# Reading the interface of a minibinder and an SH3 domain protein

The target is an SH3 domain-containing protein from Flavobacteriaceae, and the sequence used here may be one domain of it. Its binding site spans several strands and loops, where exposed isoleucines and aromatic rings sit among polar groups.

Target sequence: MKKVIYLLLIISTNIFAQEHIVTAKSGLSIRSKASIESDKIGKLNYGQTVDVLKKTIESFQVIDNNKIISGYWVKIKVDNSNYGYVFNGYLEFKKDYTDYTVAKQFLNAHVRGCILEKRFLTSKNFKEICTKTSEQDFYYEPETGYHISLDNADLILDAQDYPDDGFKISSFDSESEYVILEGIGWESFKVAVKVVNENGIFLVDGSGIINIPLDKRPRR

Starting minibinder, 65 residues: MDRERLRSVLPLADGLTLEDDDGVLRLTRGDRVVAEIPFTAENFPTARRLFARYGVPLVDPSEVQ

Predicted structure:
Amino acid sequence: MKKVIYLLLIISTNIFAQEHIVTAKSGLSIRSKASIESDKIGKLNYGQTVDVLKKTIESFQVIDNNKIISGYWVKIKVDNSNYGYVFNGYLEFKKDYTDYTVAKQFLNAHVRGCILEKRFLTSKNFKEICTKTSEQDFYYEPETGYHISLDNADLILDAQDYPDDGFKISSFDSESEYVILEGIGWESFKVAVKVVNENGIFLVDGSGIINIPLDKRPRR
Amino acid sequence: MDRERLRSVLPLADGLTLEDDDGVLRLTRGDRVVAEIPFTAENFPTARRLFARYGVPLVDPSEVQ
């Protein structure tokens, strides 16, 4: 008699339990049933994490800014005692989603000298590194052990110049914290930016040389 | 200033393909267009009924966001 052990069934439960994140900028309505005709019982905010419990068979398509978004009603946990239904076309696995537009906003604010906007777009860690760097006239680079002088260089841009017309997103990998920005009208001007999620808020955690590994920096 | 034509395509079951061709919704079965309508607020109720006949349920973004 053969005894075949089905160990693969245990693995599938871990995928079901993974956290998701809301990707719709205006948020995501929570319904009482898997139907657009059911009561709205709440709303998730952009960037909010949620536990997806079950995918229903109820599917549909949404046309959003010339983009077809296909998905299903999914059952979610609202809190310890309550459940609801949302459209999963505006959900992604938390580990697979980063909003890189904050990197563009940050670099554009930086080149225009908008100090207040930069403060709201950056993490505590990034601010601490920049403060320490400004107090010492150098940047300590952990990977090489070198001290990089601040003379005649903008470490946030890894350059001495900047694009007059600002930046656009050049490339990204949805599984990476790093995004490449390029100059508008100066596409060879590349800057790497690190983006993190702090409690549902996407922030810049590194830029140019600052807190960017050598292998993530564009070649110049 | 040139404007890029925006196009999104979704293959579906039974040989159907849903396309958003720069604001025109098009449903194709095989090589043949079986339904086509401009996607506007005024046309949405008609587009929803039209595409529902082919098993393609459409929902407005405001109903889920």

The binder meets this site in two places. Its strands and nearby loops cover target I63, N66 and I68. Its C-terminal tail pairs with the backbone of target Q61 and S29 and rests against target F60, F87 and Y90.

Every structure and every shift in binding here comes from computation, with nothing measured. Each round alters the parent sequence, meaning the best design so far, and is judged against it. Residues belong to the binder unless marked as the target's.

## The tail and the strands

Q: Which better describes the G23E+V59I variant: a stronger binder than the parent sequence, or a weaker one?

A: A far weaker one, by prediction. In the parent, loop residue G23 hydrogen-bonds through its backbone to target N66, while tail residue V59 lies against target I36 and F60. The variant has no reliable pose, so contacts cannot explain the loss. The loop may need glycine's flexibility, but neither change is isolated.

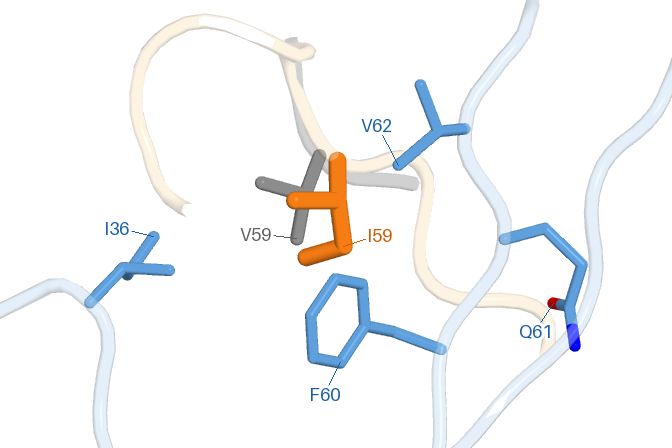
V59I, overlaid on the parent's pose, with the old side chain gray, the new one orange, and target I36, F60, Q61 and V62 blue. Throughout, dashed lines are the polar contacts of just the one model drawn; the text follows the consensus of the predictions, so the two can differ.

Q: How does L6K+L10S+D60A alter the way the binder recognises the target?

A: Predicted recognition improves, and all three changes carry forward. On the first strand, S10 keeps leucine's contact with target I68 and adds a hydrogen bond to target S70. Loop position 6 still meets target N66, and tail position 60 still only grazes target V62. Nearby, L58 gains contact with target Q61, and V59 with target V62. The new bond or a better-seated tail could account for the gain.

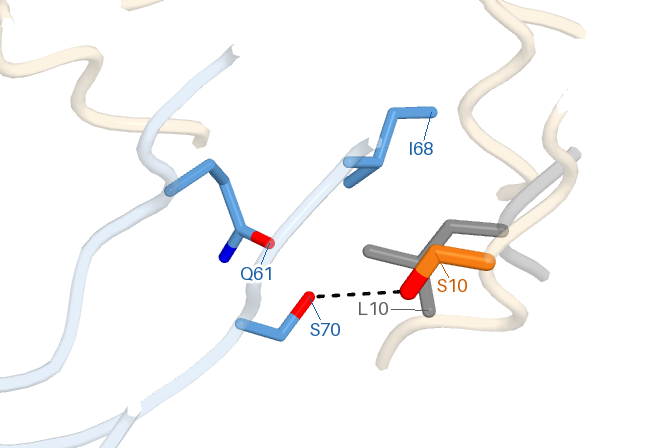
L10S beside target Q61, I68 and S70.

Q: Does V64M+Q65F weaken or strengthen binding to the target?

A: It greatly weakens predicted binding. At the parent's tail tip, V64 sits among target F60, F87 and Y90, and Q65 hydrogen-bonds to target S26, D64 and Y90. No dependable placement emerges for the variant. Phenylalanine lacks glutamine's hydrogen-bonding amide, a plausible cause, though methionine may contribute.

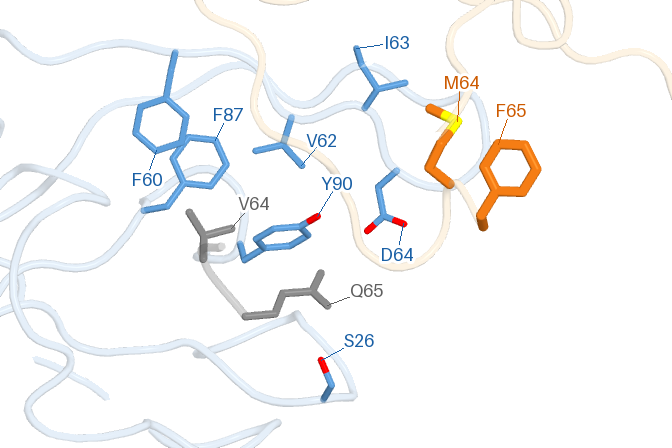
V64M+Q65F, overlaid on the parent's pose, near target S26, F60, D64, F87 and Y90.

Q: Is F39Y+V59M a stronger binder than the parent sequence, or a weaker one?

A: Neither; it is predicted to bind about equally, and the parent stays. Loop residue 39 touches target I63 with either ring. M59 loses valine's contact with target V62 but keeps target I36 and F60, along with the backbone bond to target Q61. A flexible, nonpolar chain seems acceptable here.

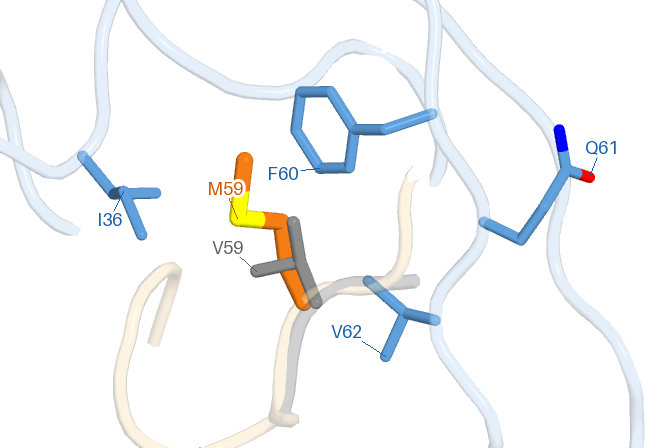
V59M with target I36, F60, Q61 and V62.

Q: What does S10V+D20L do to recognition of the target?

A: Computed recognition improves greatly, and this becomes the parent sequence. V10 gives up the hydrogen bond to target S70, and L20, on the second strand, gives up one to target N66. Both still touch target I68, and L20 stays against target N66. Surrounding an exposed isoleucine with nonpolar side chains probably outweighs those bonds, especially as aspartate is costly to strip of water.

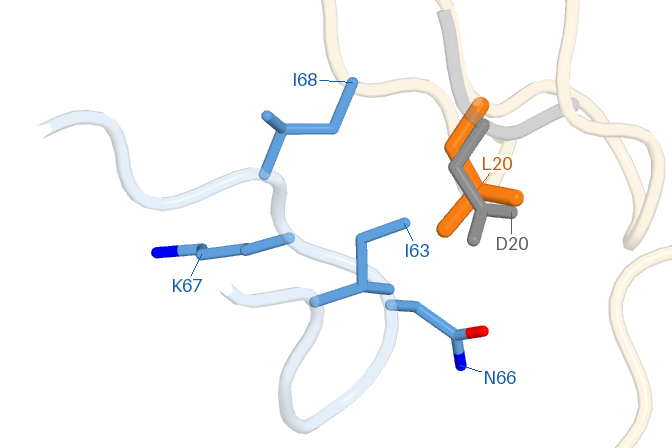
D20L facing target I63, N66, K67 and I68.

Q: Does K6L+F39Y+V59Q weaken or strengthen binding?

A: It weakens modelled binding. Positions 6 and 39 keep their partners, target N66 and I63. Q59 makes the same contacts methionine does, again missing target V62. Since F39Y is tolerated alongside V59M, suspicion falls on placing a polar amide against target I36 and F60, although K6L is not ruled out.

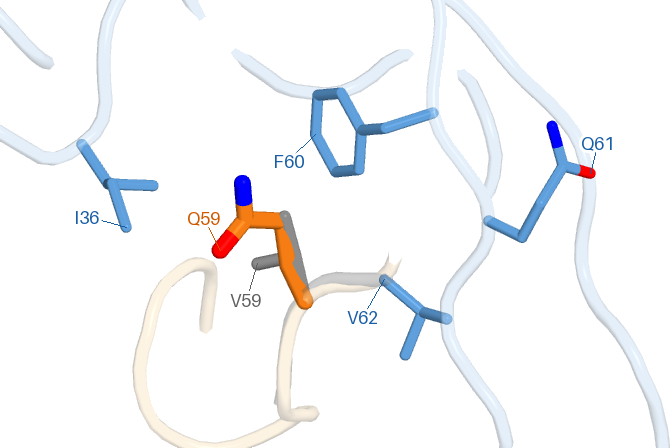
V59Q among target I36, F60, Q61 and V62.

## The tail tip and the aromatic patch

Q: Which describes V64W+Q65K: a stronger binder or a weaker one?

A: A much weaker one in the prediction. W64 reaches target L28 and V62 but loses target W73, which valine touches in this parent. K65 forms a salt bridge with target D64 in place of glutamine's hydrogen bonds to target S26, D64 and Y90. Elsewhere, L25 leaves target I63 and P61 leaves target D64. Added bulk and a charge pair apparently cannot replace the original fit.

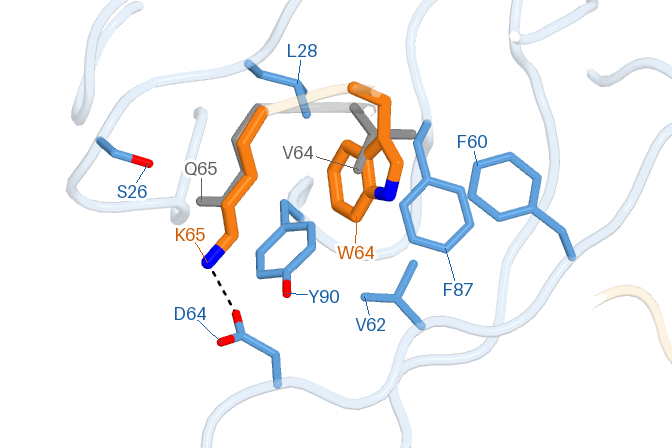
V64W+Q65K with target S26, L28, F60, D64, F87 and Y90.

Q: How does L58I+E63A+V64L alter recognition?

A: Predicted recognition worsens. Position 58 switches from target Q61 to target I63, while A63 retains the backbone bond to target R31 and contact with target I36. L64 keeps the aromatic contacts and adds target I36, yet Q65 loses its bond to target D64 and its packing against target Y90. A larger neighbour may nudge the terminal glutamine out of place.

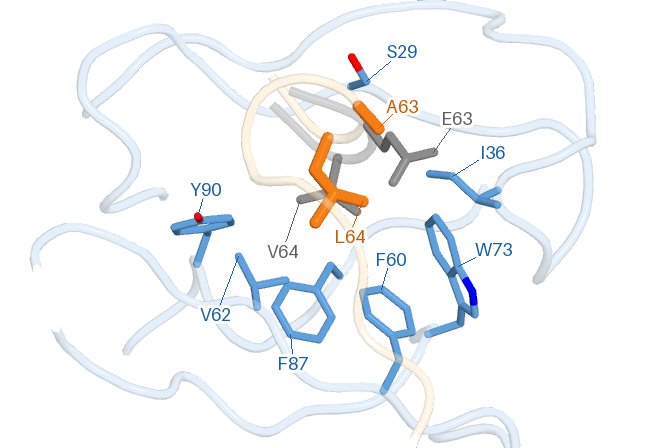
E63A+V64L near target S29, I36, F60, W73, F87 and Y90.

## The third strand and the middle of the tail

Q: Is binding weakened or strengthened by L25P+L58Q?

A: It is predicted to weaken sharply, and the binder shifts position. Residue 25, in the third strand, moves from target I63 to target I68, and residue 58 from target Q61 to target I63. S8 and V10 lose their respective bond and packing with target I68, while the N-terminal region picks up target S70, E92 and F93. Proline lacks the backbone NH used in strand pairing, so it may distort the sheet.

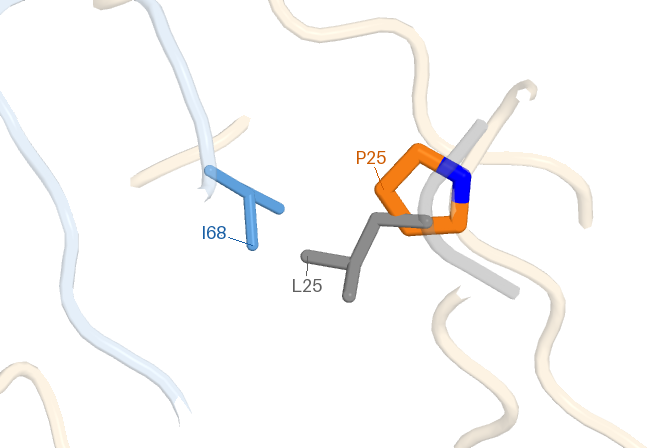
L25P beside target I68, with the parent binder overlaid on the variant's pose.

Q: Does T40D+V59F make a stronger binder than the parent sequence, or a weaker one?

A: A weaker one, as modelled. Loop position 40 has no lasting contact with the target before or after. F59 holds target I36, F60 and Q61 but loses target V62. Methionine loses that contact without evident cost, so the rigid ring, or an indirect effect of the new charge, is a likelier cause.

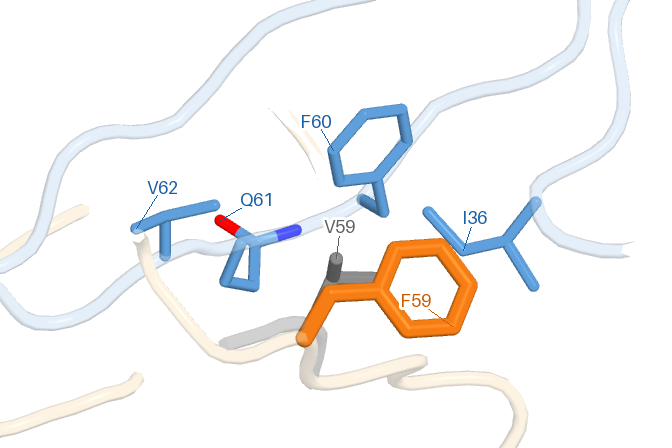
V59F against target I36, F60, Q61 and V62.

Q: How does V10S+F39L+V59F affect recognition?

A: Computed recognition becomes far worse. S10 regains its bond to target S70, L39 still touches target I63, and F59 trades contact with target V62 for a backbone bond to target I63. Other packing appears too, but L25 parts from target I63 and Q65 loses its bond to target D64. The new contacts seem poor compensation for those displaced.

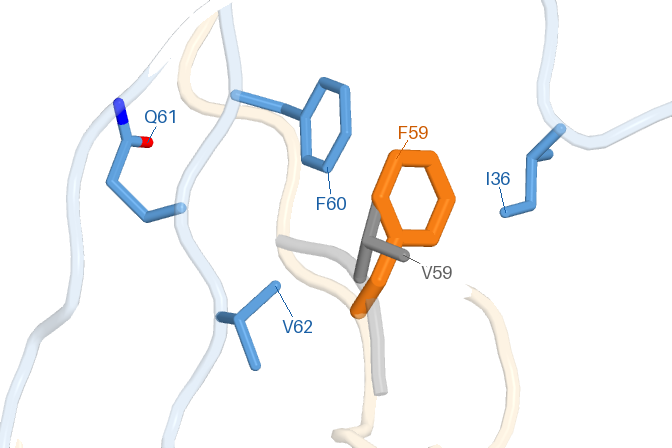
V59F in this triple variant, with target I36, F60, Q61 and V62.

Q: Does K6G+V59K+Q65V weaken or strengthen binding?

A: It weakens predicted binding severely. G6 hardly reaches target N66, and K59 brings a charge beside nonpolar target I36 and F60. V65 keeps the backbone bond to target S29 and still touches target Y90, but glutamine's side-chain hydrogen bonds vanish. That loss fits the other replacements of Q65, though all three changes could matter.

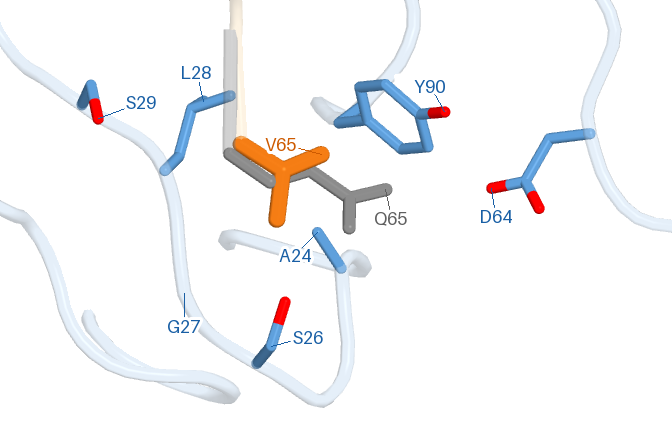
Q65V with target A24, S26, S29, D64 and Y90.

## The first strand and the loops

Q: Is S8A+F39L better described as a stronger binder or a weaker one?

A: A far weaker one, according to the prediction. On the first strand, A8 still touches target I68 but has no hydroxyl to bond with its backbone, and it loses target K67, which L20 now touches. L39 stays on target I63 while L25 comes away, as in the other F39L variant. Both the serine's bond and the aromatic ring may help seat the sheet.

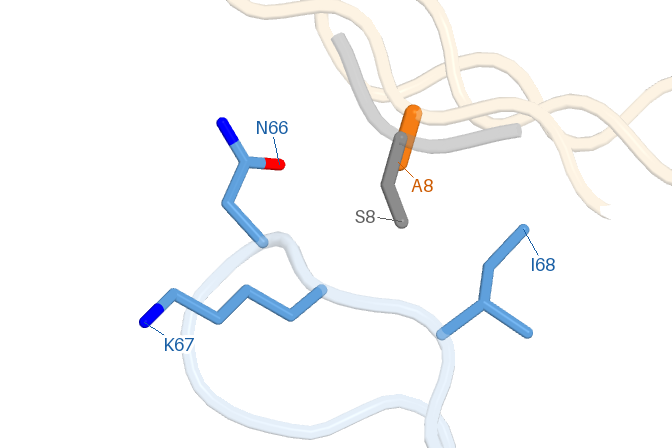
S8A alongside target N66, K67 and I68.

Q: How does L58Y+P61I alter the way the binder recognises the target?

A: Modelled recognition worsens greatly. Y58 swaps target Q61 for target I63. I61 keeps proline's contacts with target V62 and D64 and also reaches target I63, but Q65 loses its bond to target D64. Proline's rigidity may help aim the tail tip, though the tyrosine could equally disturb it.

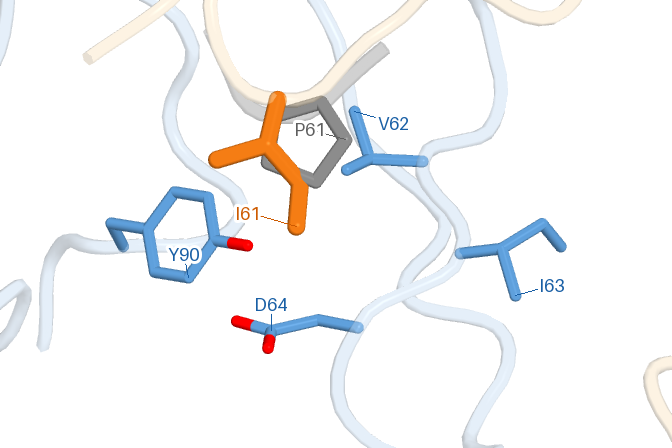
P61I near target V62, I63, D64 and Y90.

Q: Does K6L+S8P+V10S strengthen binding or weaken it?

A: It weakens computed binding by a wide margin. All three positions leave the stretch from target N66 to I68. L6 lands on target H20 and V52, P8 has no stable partner, and S10 merely brushes target Y72. Proline removes the serine's hydroxyl and may disrupt the strand, which would explain the relocation.

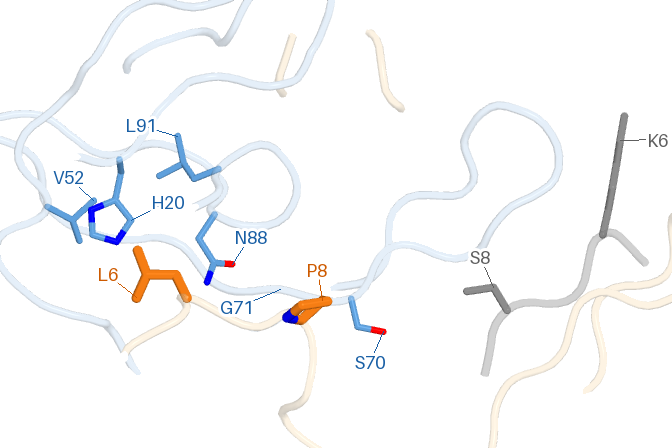
K6L+S8P with target H20, V52, S70, G71, N88 and L91, the parent binder overlaid on the variant's pose.

Q: Which better describes K6Q+P57T+V59M: stronger than the parent sequence, or weaker?

A: Neither; predicted binding is about the same, and the parent is kept. Q6 lets go of target N66. In the tail, T57 preserves proline's contact with target F60 and backbone bond to target Q61, while M59 again sheds only target V62. These tail positions may be forgiving because their hydrogen bonds use the backbone.

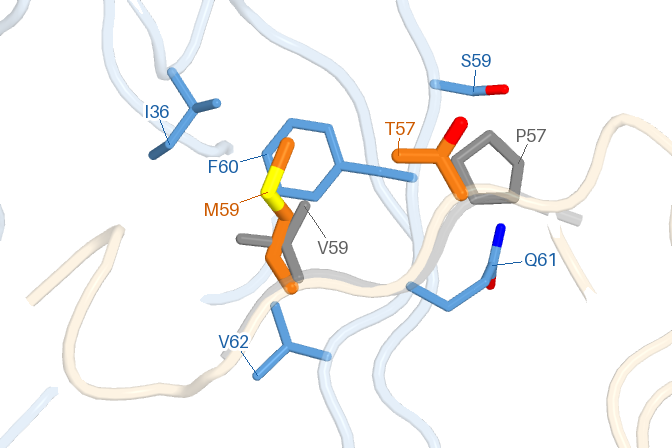
P57T+V59M beside target I36, S59, F60, Q61 and V62.

Q: What does K6L+R48M do to recognition?

A: Predicted recognition improves, and both changes are kept. L6 no longer holds target N66, and helix residue 48 loses its faint contact with target I36. Elsewhere, E63 gains a salt bridge to target R31. Removing positive charge from the binder may favor that pairing, but the changed residues' own contacts do not explain the gain.

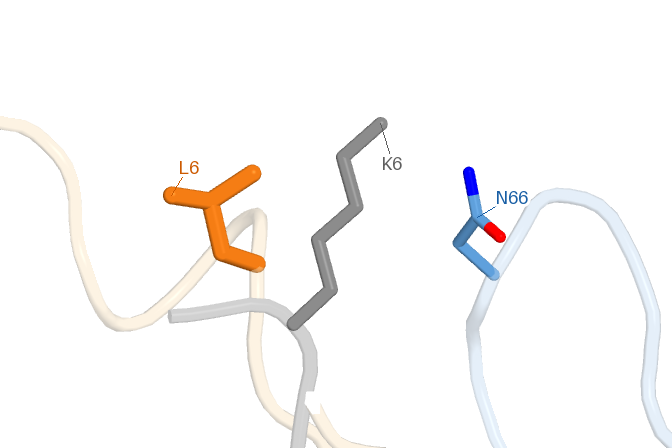
K6L shown with target N66.

## What this target wants from a binder

The K6L+R48M variant is the best design overall, with a confidently modelled interface and far better predicted binding than the start. Its net changes are L10V+D20L+R48M+D60A, since position 6 is back to leucine.

Final sequence: MDRERLRSVVPLADGLTLELDDGVLRLTRGDRVVAEIPFTAENFPTAMRLFARYGVPLVAPSEVQ

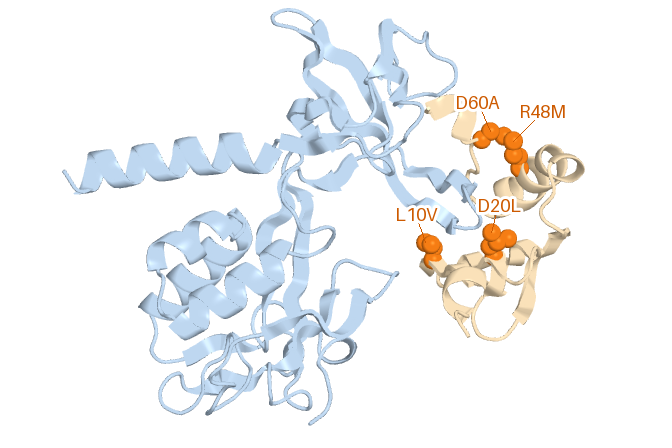
The whole final complex, with the target pale blue, the binder pale orange, and side chains that differ from the start as orange spheres.

Every round combines changes, so preferences at single positions are inferences. On the sheet, the predictions favor nonpolar cover for the target's isoleucines: V10, L18 and L20 around target I68, and L25 with an aromatic residue 39 on target I63. S8 supplies a small hydroxyl for the backbone of target I68.

Along the tail, they favor backbone pairing from positions 57 and 59 to target Q61, with leucine at 58, valine or methionine at 59, and proline at 61. At the tip, they favor acidic E63 beside target R31, compact V64 on the aromatic patch, and Q65 bonded to target S26, D64 and Y90.

The predictions disfavor variants with proline in the strands, a polar or aromatic residue at 59, more bulk at 64, or a replacement for G23 or Q65. Extra contacts are a poor guide here, because several variants gain them while disturbing Q65 or the sheet, and rank lower.